Student: Which surface does this nanobody cover on its target, a cytochrome c domain-containing protein from an Opitutae bacterium? Here are the sequences.

Target: MSADEDAPTYENLCAACHGADGRGRTPQGRKMKAGDLRESRLTDEQIARQIRHGSPAKTGSSAMPAVGRDLTDTEVEALVRVVKAFRPPAPPPK

Starting binder: DVQLQESGGGLVQAGGSLRLSCAASGSTSRIVAMGWWRQAPGKEREFVARIILSTVTDLADSVKGRFTISIDSAENTLALQMNRLKPEDTAVYYCFAEDNRRYWGQGTQVTVSS

Modelled complex:
Amino acid sequence: MSADEDAPTYENLCAACHGADGRGRTPQGRKMKAGDLRESRLTDEQIARQIRHGSPAKTGSSAMPAVGRDLTDTEVEALVRVVKAFRPPAPPPK
Amino acid sequence: DVQLQESGGGLVQAGGSLRLSCAASGSTSRIVAMGWWRQAPGKEREFVARIILSTVTDLADSVKGRFTISIDSAENTLALQMNRLKPEDTAVYYCFAEDNRRYWGQGTQVTVSS
């Protein structure tokens, strides 16, 4: 069983639109006006909601499909971690 | 939990090279990013480099062109190749990993003599 092709990973669910680097510059990402994840300021809950339910088209972006509708909470949280990892690195707490 | 072990530090002449390694063990399946910070004596820690999902690299401006970060997915080992080293690169280099928490290694000393 190949877990790689069916796994609920960023590569399988998100990268077609957002790119391997999170910038949204793939052909589909440009067509969909996918956001640049490095610039996102959404909260964890907002990211999770978009993964599960998608979002309608809004000013400055196209609709995002509900790519994670059937995922468990743990699987959605894993994707939230990846999405947030593209943001600029934060200094360690003192 | 994730444990990080650094190796490869040492003393090198200016202009020389070193390769640091960081082996991750424990609950590593959720790690989304790994990288390096460094701290010179009397200074705050500064970011050096990171790699996201084994593919996207991000390096501090002060090391671009001289340092390369990579990960060996088969060995779950992070590497930092440091070329054309300068005395100002002297610091303790700390490996880190992130899975929503940030884990740190104990540090490895790099000393670049002029």

Tutor: Mainly a helix near the C-terminus and the proline-rich tail after it. Binder Arg30 and Val32 in CDR1 and Asn100 in CDR3 meet target Arg81, CDR2 lies against target Val82, Ala85 and Phe86, and the framework cradles the tail. Numbering is sequential along each chain, not by an antibody scheme. Every structure and effect here is a model's prediction, plausible but unverified.

Student: Can you help me understand how mutating binder Val32 to Trp, Arg50 to Val and Asn100 to Trp affects recognition?

Tutor: Predicted recognition suffers, and the mutant has no reliable placement. Val32 touches target Arg81, Val82 and Ala85, where tryptophan may be too bulky. Valine cannot reproduce Arg50's hydrogen bonds to the backbone of target Ala85 and Arg87. Any of the mutations could be responsible, and the starting design remains the incumbent, our best so far.

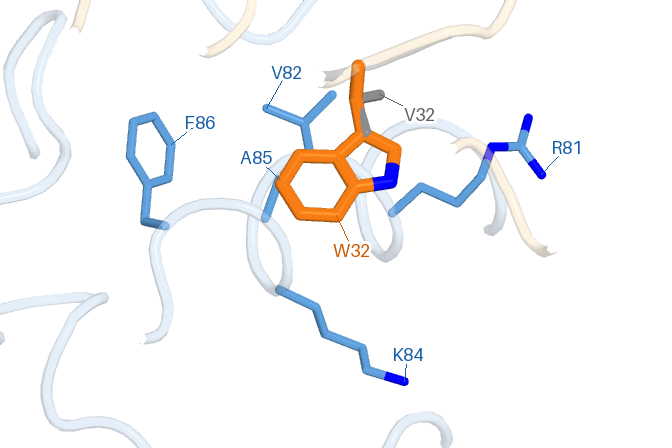
Val32 to Trp, overlaid on the incumbent's pose near target Arg81, Val82 and Ala85, with the old side chain gray, the new one orange and the target blue. In every panel, a dashed line is a polar contact in that particular model; the text goes by what most predictions agree on, which may be fewer bonds.

Student: Do Ile52 to Leu, Thr55 to Arg and Thr57 to Leu, all in CDR2, compromise recognition?

Tutor: No, predicted recognition improves, and this becomes the incumbent. Leu52 keeps isoleucine's contacts with target Ala85 and Phe86. Neither threonine has a steady partner, whereas Arg55 reaches target Ala20 and Leu57 meets target Asp21 and Phe86. Binder Asn100 also gains a hydrogen bond to target Lys84. Fuller hydrophobic cover of Phe86 may help, though the mutations share the credit.

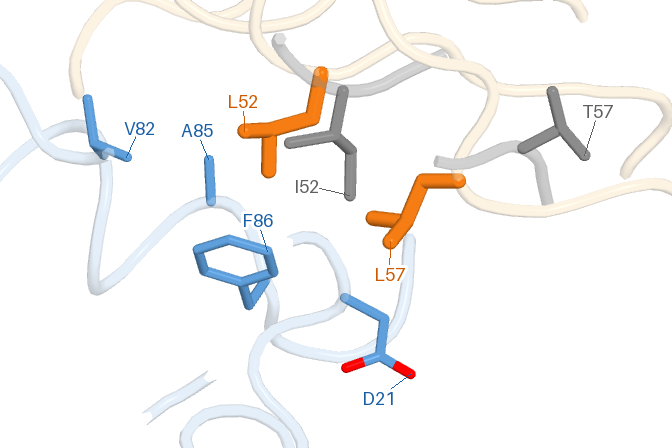
Ile52 to Leu and Thr57 to Leu, with target Asp21, Ala85 and Phe86.

Student: Your verdict on Arg102 to Asn in CDR3: tighter, looser or the same?

Tutor: Much looser, the model predicts. Arg102 rests against Ala90 in the target's tail, and with asparagine no convincing complex emerges. The shorter side chain may fail to reach the tail.

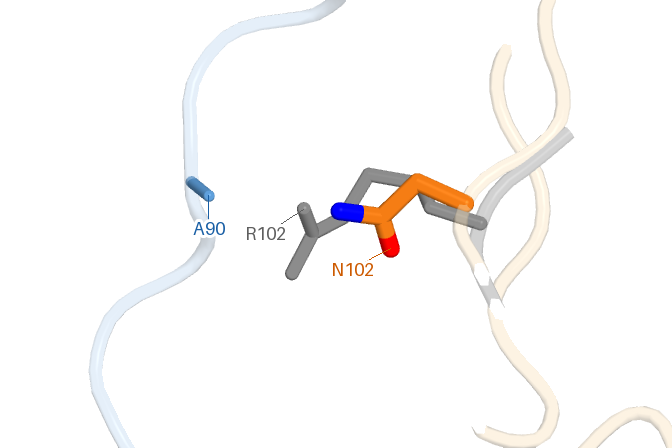
Arg102 to Asn, with target Ala90.

Student: Which binds more tightly, the incumbent or a mutant with Leu52 to Ile, Leu57 to Thr and Arg102 to Gln?

Tutor: The incumbent is expected to. This mutant, whose position is uncertain, gives up the leucines around target Phe86 and alters the residue beside target Ala90, so the cost could arise in either place.

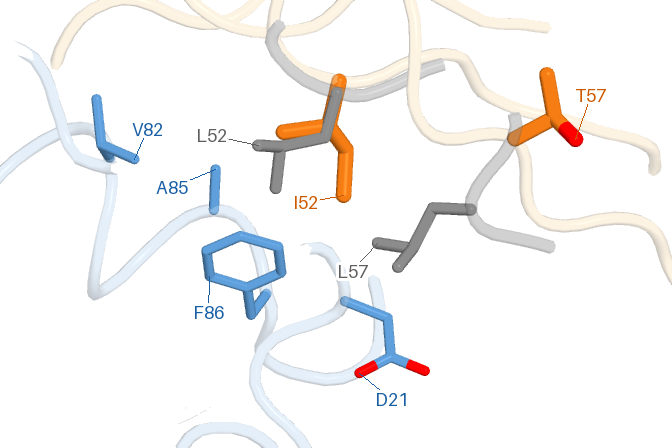
Leu52 to Ile and Leu57 to Thr, with target Asp21, Ala85 and Phe86.

Student: How would Leu52 to Trp, Leu53 to Asn and Arg55 to Leu change the interaction?

Tutor: They would greatly weaken it in the model, which cannot place the binder with confidence. Tryptophan may crowd target Ala85 and Phe86, asparagine puts a polar group beside target Val82, and Arg55's contact with target Ala20 is at risk too.

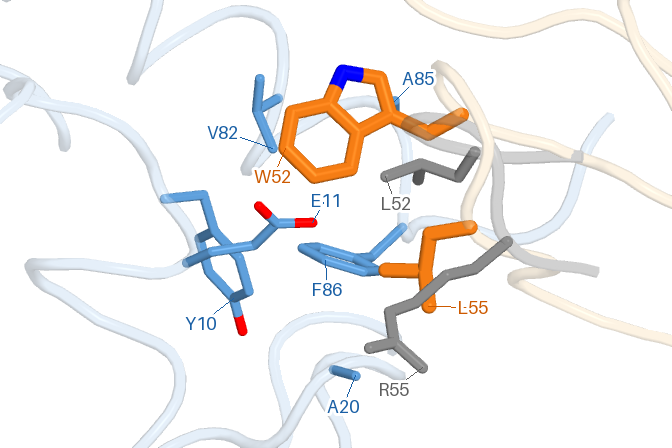
Leu52 to Trp and Arg55 to Leu, with target Ala20, Ala85 and Phe86.

Student: Is binding gained or reduced with Val56 to Thr?

Tutor: Predicted binding is sharply reduced, with no dependable pose. This CDR2 valine has no steady target partner in the incumbent, so contacts don't explain it. Threonine is similar in shape but polar, and might unsettle the loop.

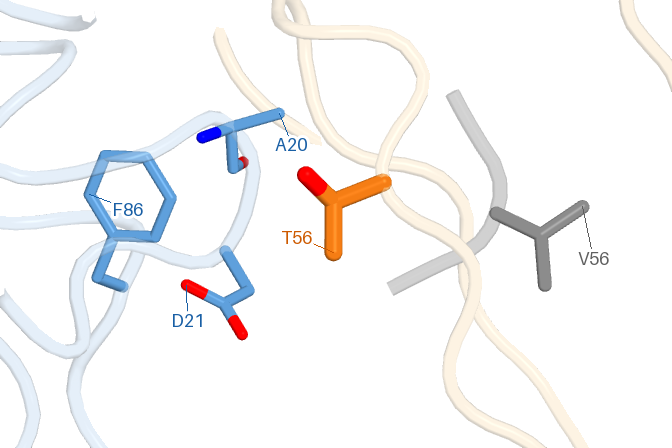
Val56 to Thr, overlaid on the incumbent's pose near target Ala20, Asp21 and Phe86.

Student: What do Arg50 to His, Leu57 to Val and Asp99 to Thr do to recognition?

Tutor: Predicted recognition suffers badly, and the docking is unresolved. Histidine probably lacks the reach for Arg50's bonds to the target backbone, and valine offers target Phe86 less than leucine does. Asp99, in CDR3, only grazes target Arg81. Their separate effects are unknown.

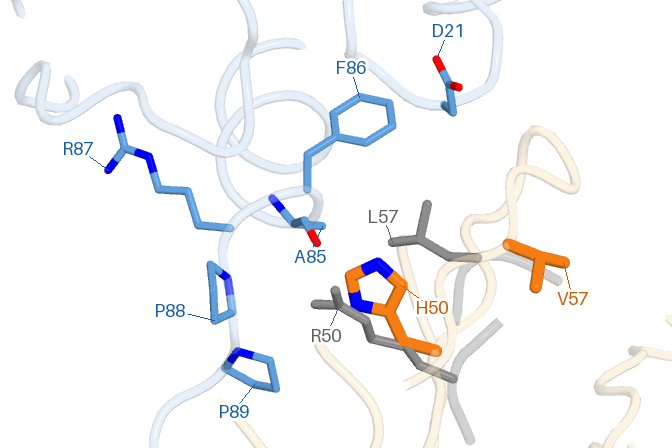
Arg50 to His and Leu57 to Val, with target Ala85, Phe86, Arg87 and Pro89.

Student: Is recognition compromised by Arg30 to Ser, Leu53 to His and Leu57 to Asp?

Tutor: Yes, severely, according to the model, which settles on no clear arrangement. Serine removes a positive charge near target Arg81, but also the long side chain lying against it. Histidine is a more polar neighbour for target Val82, and aspartate brings negative charge toward target Asp21 and Phe86. Each could contribute.

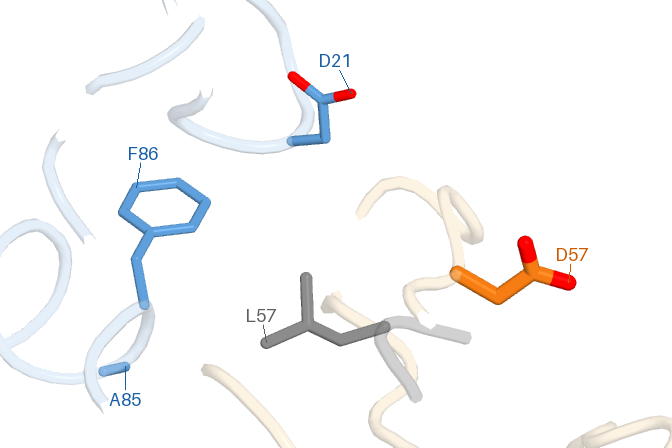
Leu57 to Asp, with target Asp21, Ala85 and Phe86.

Student: Tighter, looser or the same with Leu53 to Gly alone?

Tutor: Looser, by prediction. Glycine loses the contact with target Val82, and neighbouring binder Leu52 slips off target Ala85. That suggests Leu53 both covers a hydrophobic spot and steadies the loop.

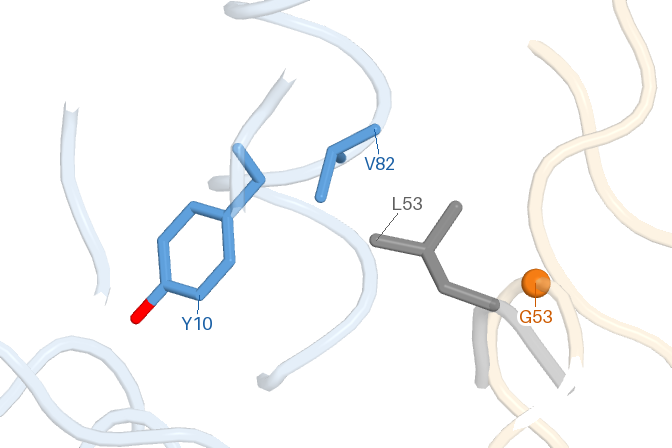
Leu53 to Gly, with target Tyr10 and Val82.

Student: Compare Ser54 to Gly with the incumbent. Which binds more tightly?

Tutor: Neither; their predicted binding looks equivalent, so the incumbent stays. At this CDR2 position neither residue engages the target steadily, which probably makes the serine side chain dispensable.

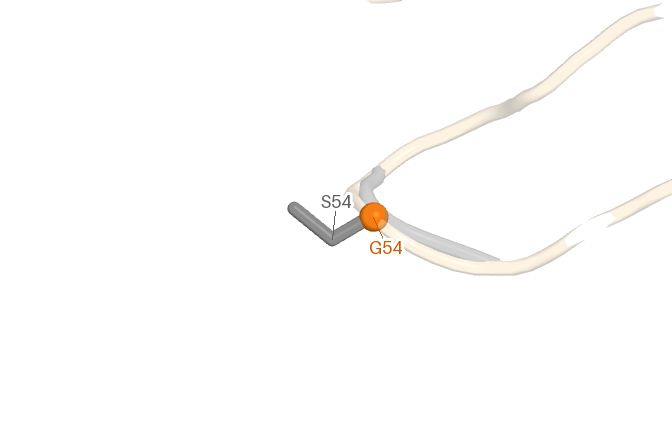
Ser54 to Gly, with no target residue near enough to draw.

Student: How would Leu57 to Ala change the interaction?

Tutor: It would weaken the modelled interaction greatly, leaving no trustworthy pose. With only this position changed, Leu57's importance is clearer: a methyl group presumably cannot replace its fit against target Asp21 and Phe86.

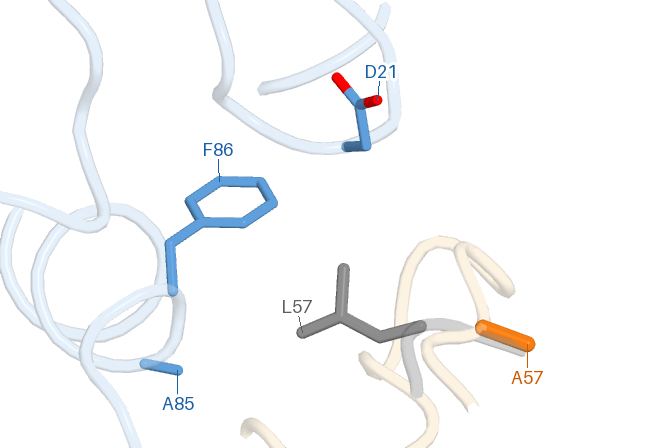
Leu57 to Ala, with target Asp21, Ala85 and Phe86.

Student: Do we gain or lose binding with Glu98 to Phe in CDR3?

Tutor: We gain a great deal of predicted binding, and this is the new incumbent. Glutamate only brushes target Ala85, while phenylalanine lies against Ala85 and Lys84. An aromatic ring plausibly suits alanine's methyl and lysine's carbon chain better than a carboxylate does. Binder Tyr94 now meets target Pro92, binder Phe96 meets target Pro89, and binder Asn100 settles against target Lys84, although binder Arg55 leaves target Ala20.

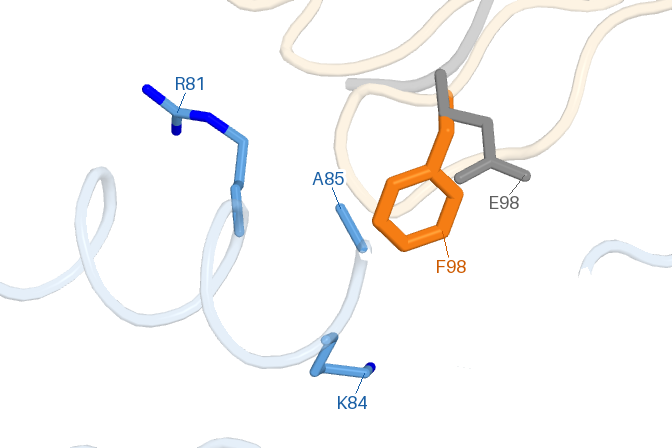
Glu98 to Phe, with target Arg81, Lys84 and Ala85.

Student: Help me understand the effect of Val32 to Glu, Leu53 to Phe and Arg102 to His.

Tutor: Predicted recognition suffers greatly. Glu32 adds a salt bridge to target Arg81, Phe53 keeps target Val82, and His102 touches target Pro89 and hydrogen-bonds to the Ala90 backbone. But binder Arg30 loses its backbone hydrogen bond with target Arg81, and binder Asn100 loses its bond to target Asp44 and its snug contact with Lys84. Binder Arg50 also nears the like charge of target Arg38. These disturbances apparently outweigh the additions.

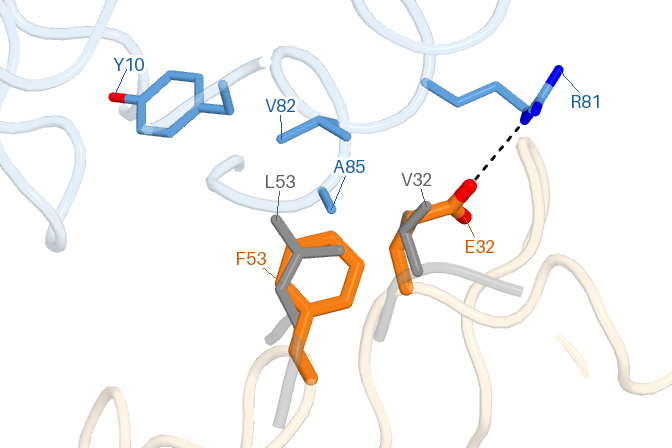
Val32 to Glu and Leu53 to Phe, with target Arg81, Val82 and Ala85.

Student: Do Leu57 to Tyr, Phe98 to Ile and Asp99 to Ser compromise recognition?

Tutor: Yes, heavily, in a prediction that yields no firm placement. Tyrosine may fit poorly beside target Phe86, isoleucine lacks the flat ring covering target Lys84 and Ala85, and serine removes a negative charge near target Arg81. No single cause can be picked out.

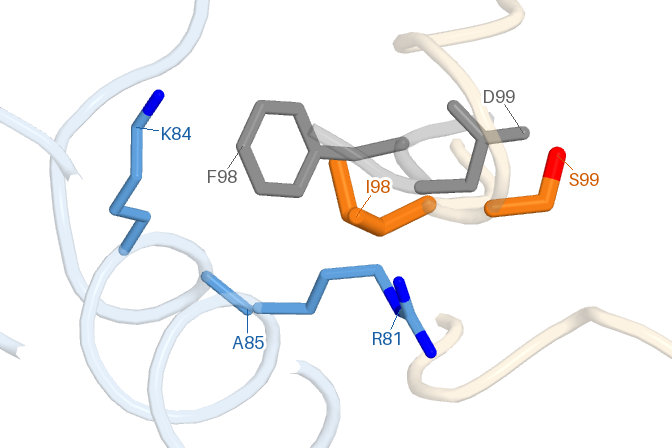
Phe98 to Ile and Asp99 to Ser, with target Arg81, Lys84 and Ala85.

Student: Your verdict on Val32 to Ile, Leu57 to Phe and Arg102 to Tyr?

Tutor: Predicted to be much looser. Ile32 adds target Asp6 and Ala85 as partners, and Tyr102 adds target Pro89. However, Phe57 holds neither target Asp21 nor Phe86, so shape seems to matter there beyond hydrophobicity. Binder Arg50 also leaves target Pro89, and binder Asn100 again loses its Asp44 bond and close fit against Lys84.

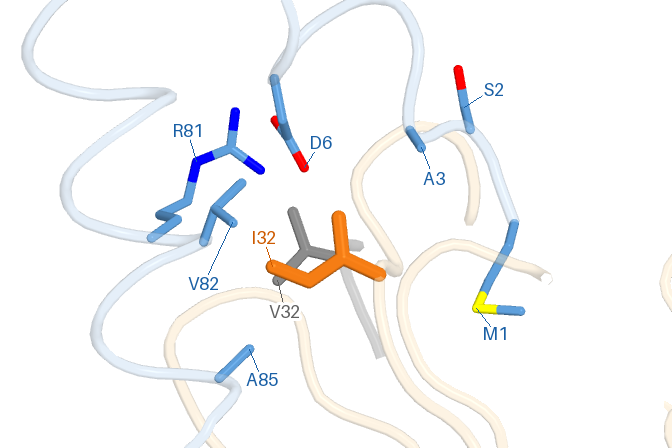
Val32 to Ile, with target Asp6, Arg81, Val82 and Ala85.

Student: Which binds more tightly, the incumbent or a mutant with Arg30 to Trp, Phe98 to Lys and Asn100 to Gln?

Tutor: The incumbent, by a wide predicted margin; the mutant's pose is uncertain. Tryptophan may crowd target Arg81, lysine puts positive charge beside target Lys84, and the longer glutamine may misalign Asn100's hydrogen bonds to target Asp44 and Lys84.

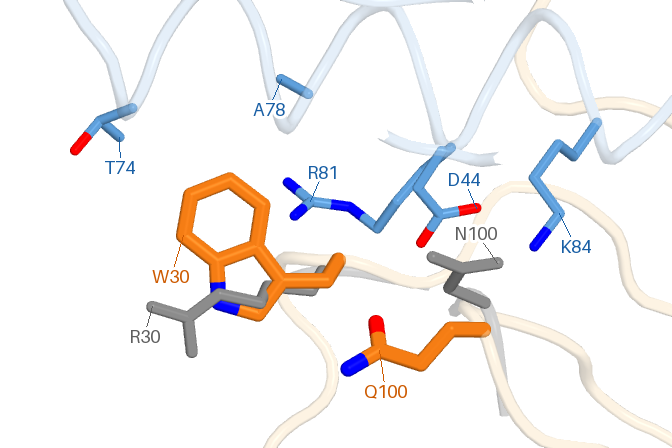
Asn100 to Gln and Arg30 to Trp, overlaid on the incumbent's pose near target Asp44, Arg81 and Lys84.

Student: How would Arg50 to His, Leu52 to Gln and Asp99 to His change the interaction?

Tutor: They are expected to weaken it greatly, and no credible docking appears. Arg50's bonds to the target backbone are probably lost, glutamine is polar against target Ala85 and Phe86, and His99 removes the negative charge near target Arg81. The blame cannot be divided.

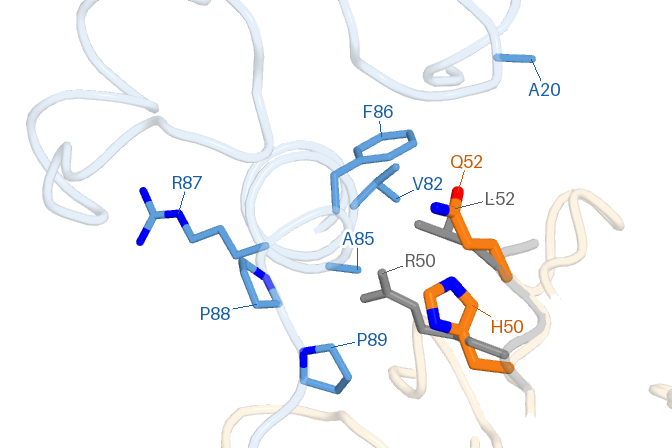
Arg50 to His and Leu52 to Gln, overlaid on the incumbent's pose near target Ala85, Phe86 and Arg87.

Student: So which design is best overall?

Tutor: The one carrying Ile52 to Leu, Thr55 to Arg, Thr57 to Leu and Glu98 to Phe. It is predicted to bind far better than the start, with a confidently modelled interface.

Its sequence: DVQLQESGGGLVQAGGSLRLSCAASGSTSRIVAMGWWRQAPGKEREFVARILLSRVLDLADSVKGRFTISIDSAENTLALQMNRLKPEDTAVYYCFAFDNRRYWGQGTQVTVSS

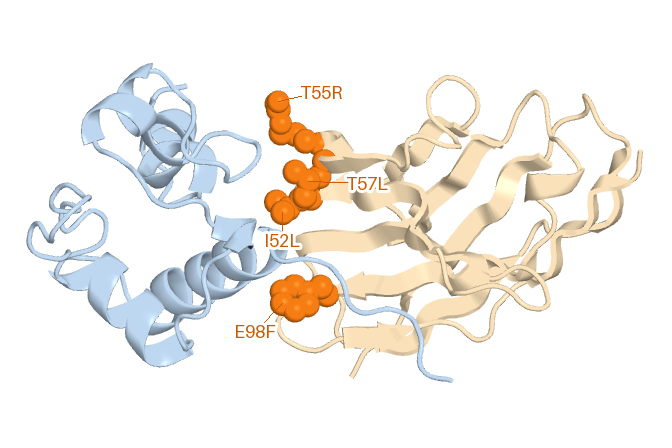
The whole final complex, target pale blue and binder pale orange, with side chains that differ from the start as orange spheres.

Student: What does this target want from a binder?

Tutor: The predictions favor well-fitted hydrophobic cover of its helix: binder Phe98 on target Lys84 and Ala85, Leu57 on Phe86, and Leu53 on Val82. Single mutations support each of these, and also keeping binder Val56 and Arg102, whereas Ser54 tolerates glycine.

With less direct evidence, they favor binder Leu52 against target Ala85 and Phe86, Arg30 and Val32 beside target Arg81, a long Arg50 bonding to the target backbone, and a compact, polar Asn100 linking target Asp44 and Lys84. Binder Trp37, Arg45, Phe47, Tyr94, Phe96 and Trp104 hold the proline-rich tail, though none is varied here.

They argue against stripping the side chains at binder positions 53 and 57 or shortening Arg102 to asparagine. More tentatively, they discourage polar or oversized residues beside target Phe86, and new contacts, even salt bridges, that come at the expense of the existing hydrogen bonds.